Mutational analysis of a minibinder against an XRE-family transcriptional regulator

The target is a Selenomonadaceae transcriptional regulator containing an XRE-family HTH domain.

Target sequence: MDTIGYYIRTRRQELNMSQVELGEKIGKSSQVISNWERGYTKGVSVEDLKNLARALDVDIKYFFPAIGNAQAKCPPVVDKRLQKIIHIYPQLDEHTKDIIDAVIKVAKRRMK

Starting binder sequence: SREVRRLIRKFRRAIRILRKAPASEANALRVLALDDAADLLESVVKETMGSEEDEKDYKELKKIRKALRKERKKNGSPAVKALAKAIINA

All structures and binding effects here are computed, not measured, and may be mistaken.

1. Against the starting design, the first template, V4A/I87V likely ties on binding. Binder position 4 loses only marginal contact with target V106 and R110, and valine at 87 still reaches target H87. Neither mutation is kept.

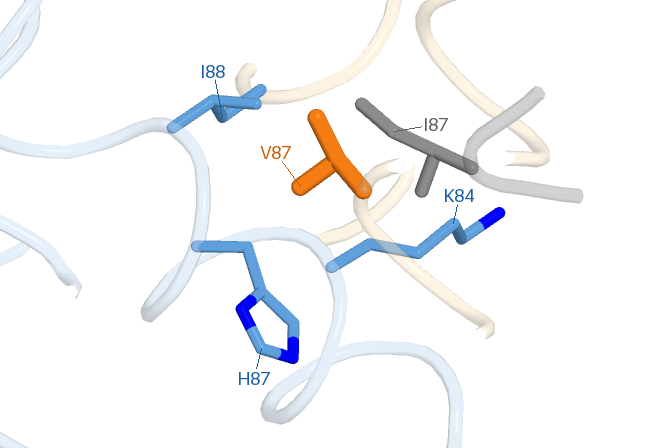
I87V beside target K84, H87 and I88, with the old side chain gray, the new one orange and target residues blue. In every panel, a dashed line is a polar contact in that particular model; the text counts only contacts that most of the models share.

2. Should I88A be made, recognition of the target is predicted to continue essentially unaltered. Neither side chain at binder position 88 holds a steady target contact, and the template stands.

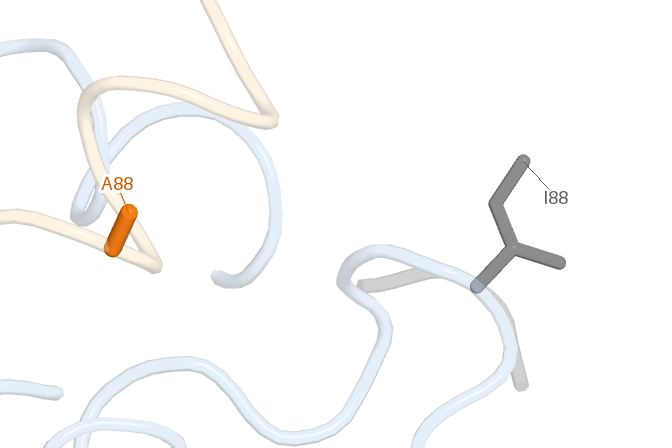
I88A, with the old binder overlaid on the new pose and no target residue nearby.

3. The predicted binding of E3V/L32K/L34G is far weaker than that of the template, and the variant cannot be placed reliably on the target. It removes the binder carboxylate that pairs with target R109, the leucine resting against target T96 and I99, and another grazing target I88. Any of these losses could contribute.

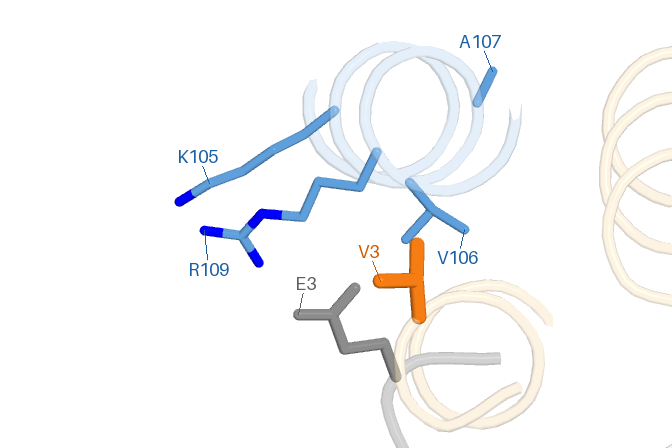
E3V overlaid on the earlier pose, near target V106 and R109.

4. The modelled affinity of D36L/V80I/I88A comes out ahead, making this variant the template. Binder L36 gives up a salt bridge with target K84 but lies against that residue, R81 and I85, a patch whose aliphatic portions plausibly suit leucine. Binder A88 now meets target K84, while position 80 stays off the interface. Since I88A alone is neutral, the gain probably requires at least one of the other mutations.

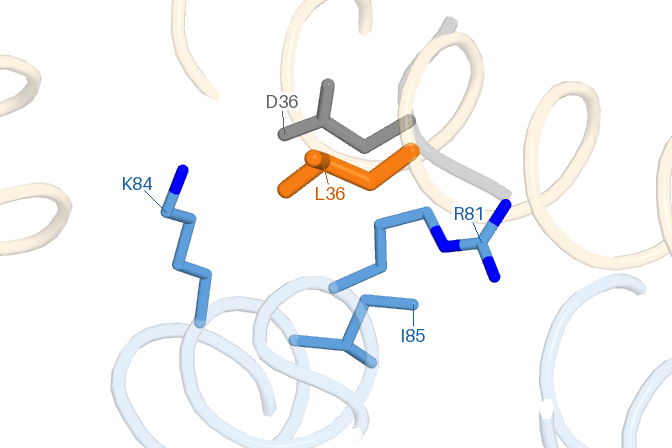
D36L beside target R81, K84 and I85.

5. The calculations estimate that A37I/A88D hardly changes binding. Binder I37 fits more closely than alanine against the nonpolar target residues I85, I100 and V103, whereas binder D88 loses contact with target K84. The effects may cancel, and neither mutation is retained.

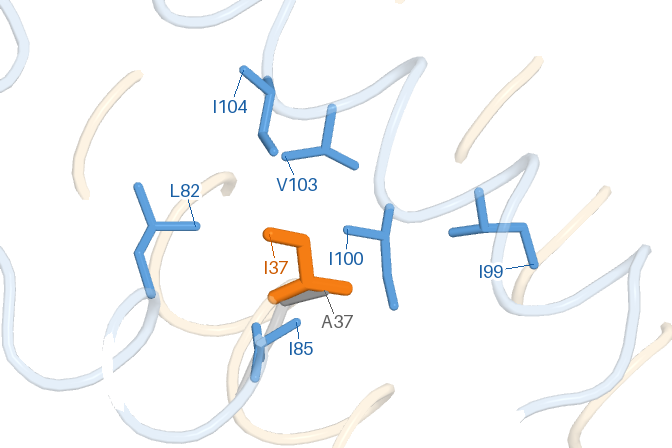
A37I among target I85, I100 and V103.

6. With A33G/I87L included, the binder is expected to outbind the template, which it replaces. Binder position 87 keeps target H87 and exchanges target I88 for K84, while G33 only grazes target L92, where alanine sat firmly. Binder L29, L36 and L40 gain target L92, I88 and V78 respectively, although some contact with target R81 is lost. The helices may settle into a better hydrophobic fit, but neither mutation can be credited alone.

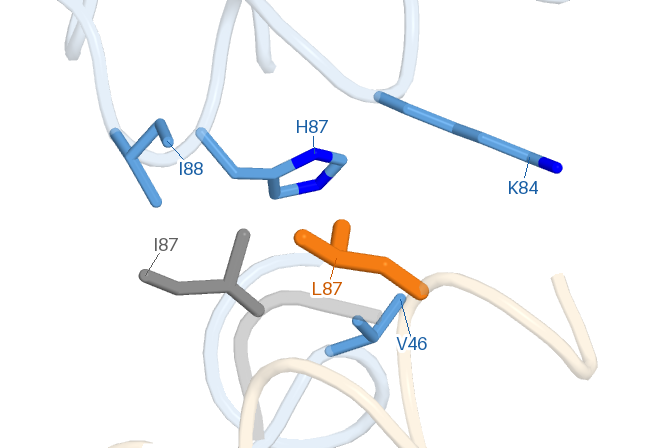
I87L near target K84, H87 and I88, with the old binder overlaid on the new pose.

7. Against the new template, I17R likely ties on binding. The arginine merely brushes target H95 from a position that had no steady contact, which suggests a peripheral site. It is not adopted.

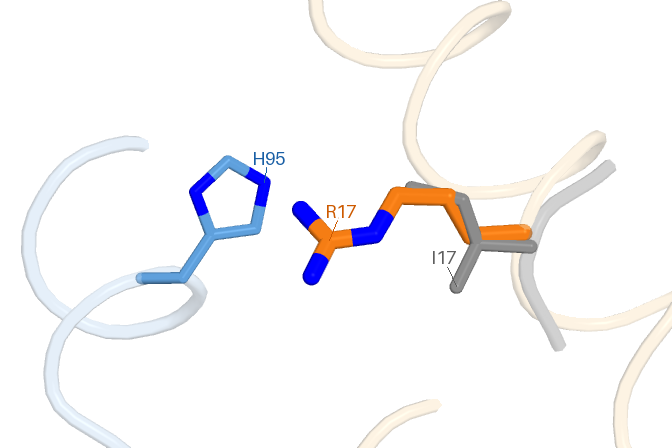
I17R beside target H95.

8. Should E3I/L32K/L40F be made, predicted recognition deteriorates. Binder I3 stays against target V106 and R109 but cannot form the salt bridge, and K32 brings a charge beside nonpolar target I88. The bulkier binder F40 trades target V78 and V103 for D79, L82 and A107. Each is a plausible cost, and the template is unchanged.

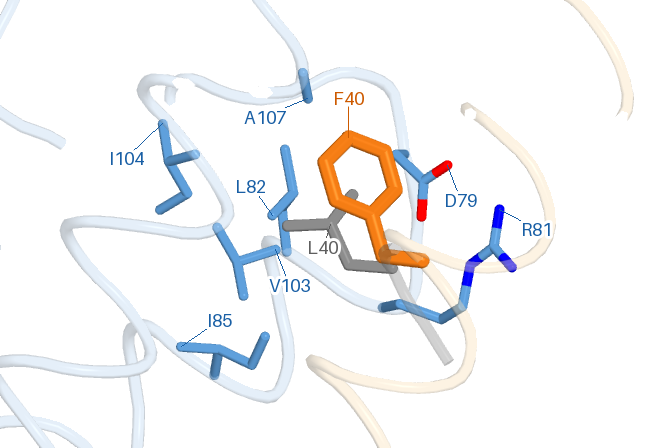
L40F among target D79, R81, L82 and A107.

9. For D39K/A79Q/A86Y, computed binding is much weaker than that of the template. Binder D39 forms a salt bridge with target R81, whereas lysine puts a positive charge near both R81 and K84. Binder positions 79 and 86 remain out of contact, so repulsion is the likeliest explanation, though D39K is not tested alone.

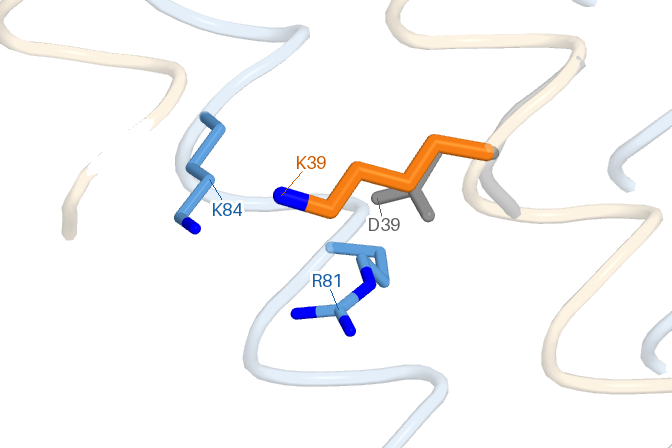
D39K beside target R81 and K84.

10. The predicted affinity of K74R, set against the template, comes out even. The mutation conserves charge at a binder position with no steady target contact, and it is not carried forward.

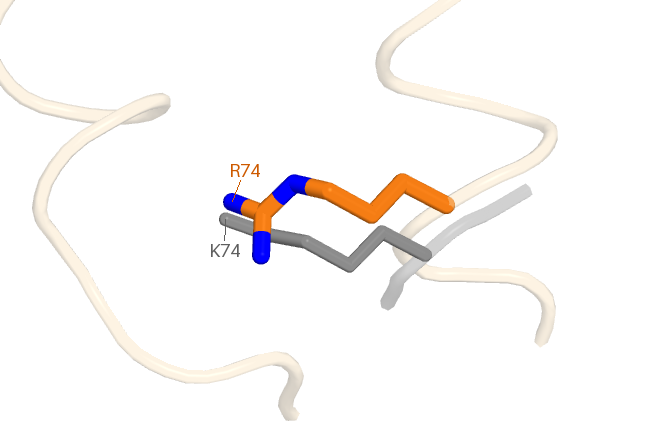
K74R, with no target residue close enough to draw.

11. The calculations indicate that R72V/K74R leaves binding about the same. Both positions lie in binder helix 3 and engage the target neither before nor after mutation. Some contacts elsewhere rearrange without evident benefit, and the template stands.

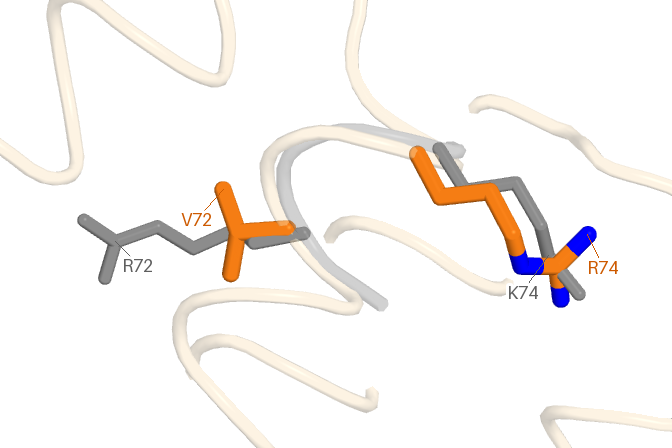
R72V/K74R, with no target residue nearby.

12. As long as L7I/D54E is included, the binder is expected to fall far short of the template. Binder I7 keeps target A102 and V103 but loses V106, while E54 preserves the salt bridge with target R110. Binder L36 and L40 also lose contacts. Although both mutations are conservative, altered branching or reach may disturb how the helices sit.

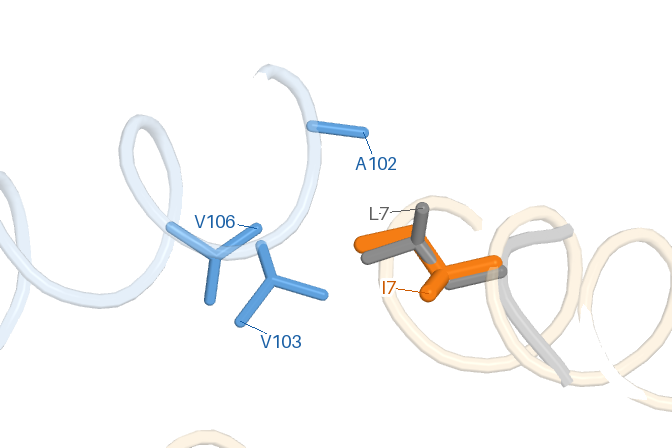
L7I near target A102, V103 and V106, with the old binder overlaid on the new pose.

13. Against the template, V45E/L83H likely loses heavily on binding. Binder E45 gains a salt bridge with target R110, but H83 lacks leucine's contact with target I88, and binder L29 and L36 part from target L92 and I88. The new ion pair apparently cannot make up for the lost hydrophobic contact.

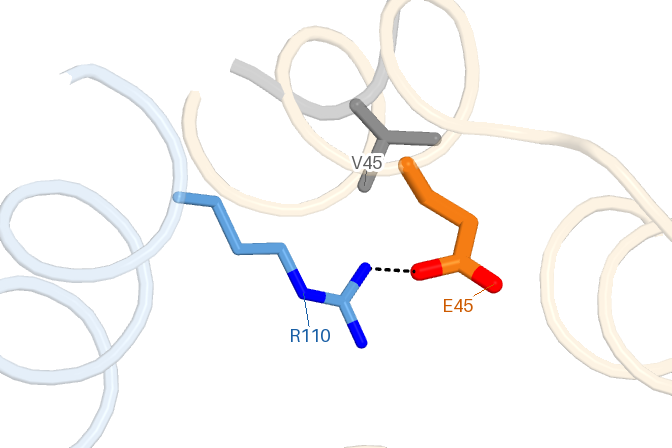
V45E beside target R110.

14. Should V31A be made, recognition is predicted to improve, and this variant becomes the template. Neither valine nor alanine steadily touches the target, so direct contacts do not explain the result. Elsewhere, binder A37 gains target I100 and V103, and binder L40 gains target A107. The smaller, more helix-favoring alanine may help helix 2 seat closely.

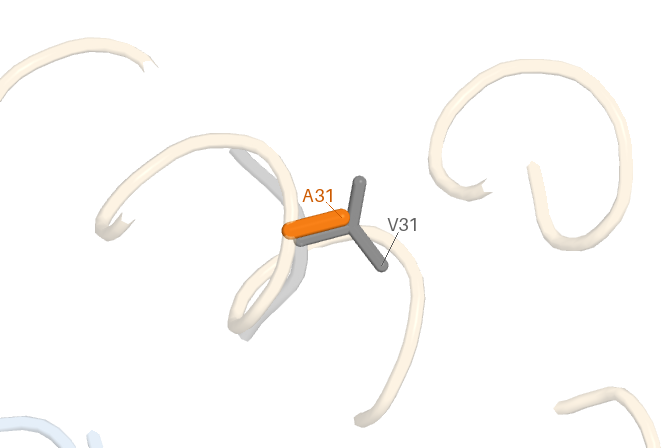
V31A, with no target residue within drawing range.

15. The modelled binding of L32G is far weaker than that of the new template. Binder L32 covers target I88, which glycine cannot reach, and binder A37, L40 and S43 lose contacts further along the helix. This single mutation shows that the position matters, probably through both hydrophobic contact and helix stability.

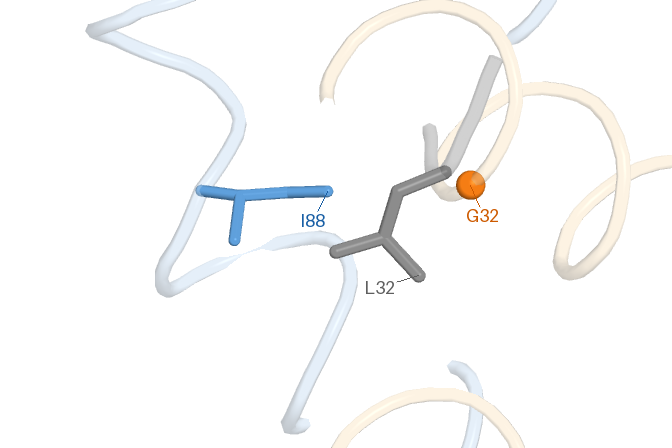
L32G beside target I88.

16. The computed affinity of K10N/L32S/V44F comes out far behind. Binder N10 meets target I99 more closely, but S32, like glycine, leaves target I88. Binder F44 exchanges target M111 for V106, while binder L40 loses target V78 and V103. Removing L32 may be sufficient cause, leaving the effect of the phenylalanine uncertain.

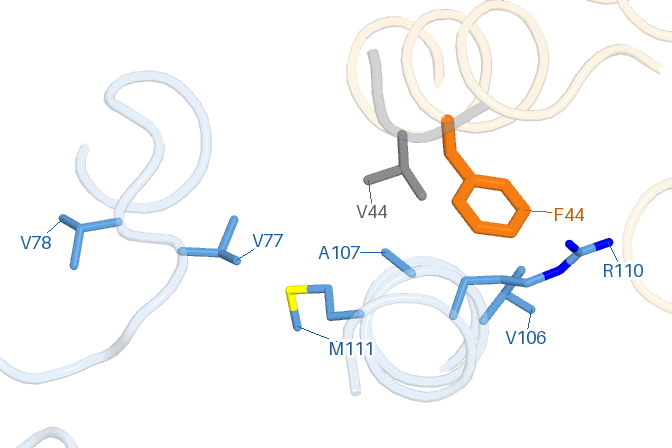
V44F among target V106, A107, R110 and M111.

17. The calculations estimate that F11Y/V44W/D54I greatly diminishes binding. Binder Y11 retains target I99 and V103, but W44 loses target A107 and M111, and I54 abolishes that position's salt bridge with target R110. The whole pose shifts, perhaps because tryptophan is too large for the valine's site or because the ion pair helps to orient the binder.

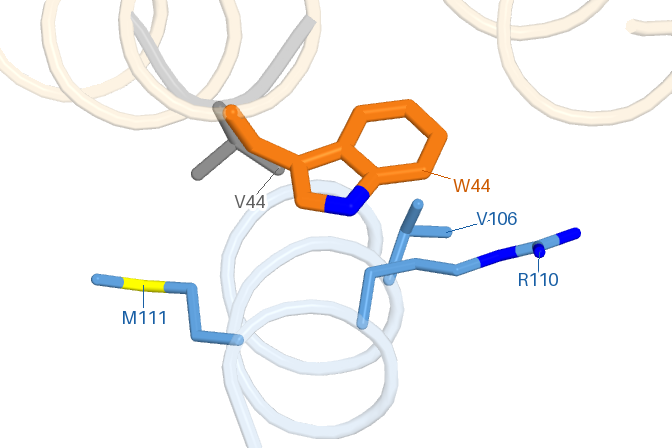
V44W near target V106, R110 and M111, with the old binder overlaid on the new pose.

18. With L87R included, the binder is expected to underperform the template by a wide margin. Binder L87 rests against target K84 and H87 and makes a backbone hydrogen bond to K84, whereas arginine holds none of these contacts. A positive side chain seems poorly suited to a site bordered by lysine.

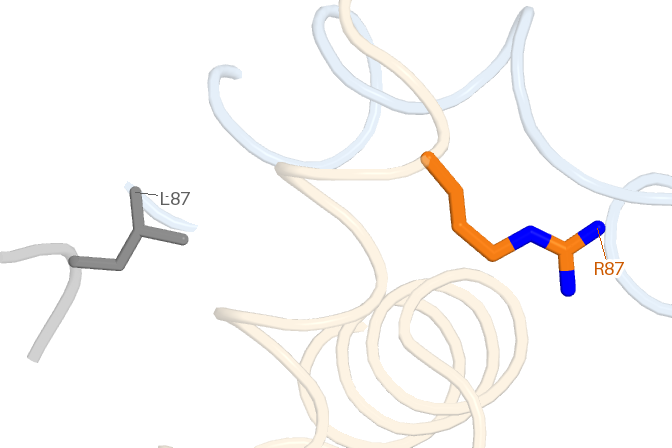
L87R, with the old binder overlaid on the new pose and no target residue nearby.

19. Against the template, E3Y/D39Y/L87T likely loses badly on binding. The tyrosines at binder positions 3 and 39 still touch target R109 and R81 respectively, but forfeit the salt bridges. Binder T87, like arginine, leaves target K84 and H87. Lost charge pairing and lost nonpolar contact may both contribute.

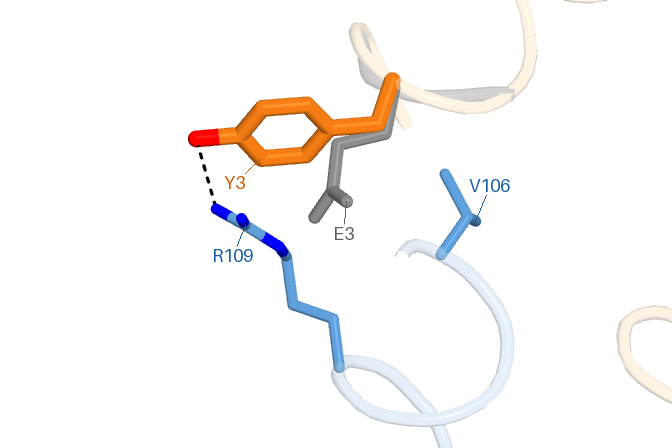
E3Y near target V106 and R109, with the old binder overlaid on the new pose.

The best design overall is variant 14, which carries V31A/A33G/D36L/V80I/I87L/I88A. It is predicted to bind far better than the starting design, with a confidently modelled interface.

Final sequence: SREVRRLIRKFRRAIRILRKAPASEANALRALGLDLAADLLESVVKETMGSEEDEKDYKELKKIRKALRKERKKNGSPAIKALAKALANA

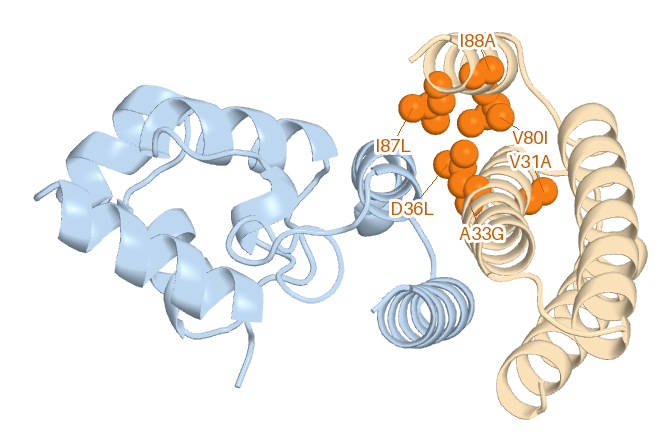
The final complex, with the target pale blue, the binder pale orange and side chains that differ from the start as orange spheres.

The predictions favor a binder that covers the target's nonpolar helical surface with mostly aliphatic side chains. Binder helix 2 carries much of the interface: L29, L32 and L36 gather around target I88, A37 and L40 meet target V103, and V44 sits by target A107 and M111. Helix 1 adds L7 and F11 against target V103 and its neighbors, while helix 4 places L83 at target I88 and L87 at target K84 and H87. Single mutations give the clearest support for leucine at binder position 32, an aliphatic residue at 87 and, indirectly, alanine at 31. L36 and G33 are favored only as parts of combinations.

Around this core, the predictions favor acidic residues facing the target's arginines, with binder E3, D39 and D54 paired to target R109, R81 and R110 respectively. Not every salt bridge is needed, however, as the one at binder position 36 is dispensable and one added at 45 does not rescue its variant. The clearest mutations to avoid are L32G and L87R. On the weaker evidence of combined mutations, the predictions also disfavor removing or reversing the paired acidic charges, polar residues at binder positions 32, 83 and 87, isoleucine at 7, and bulky aromatics at 40 or 44.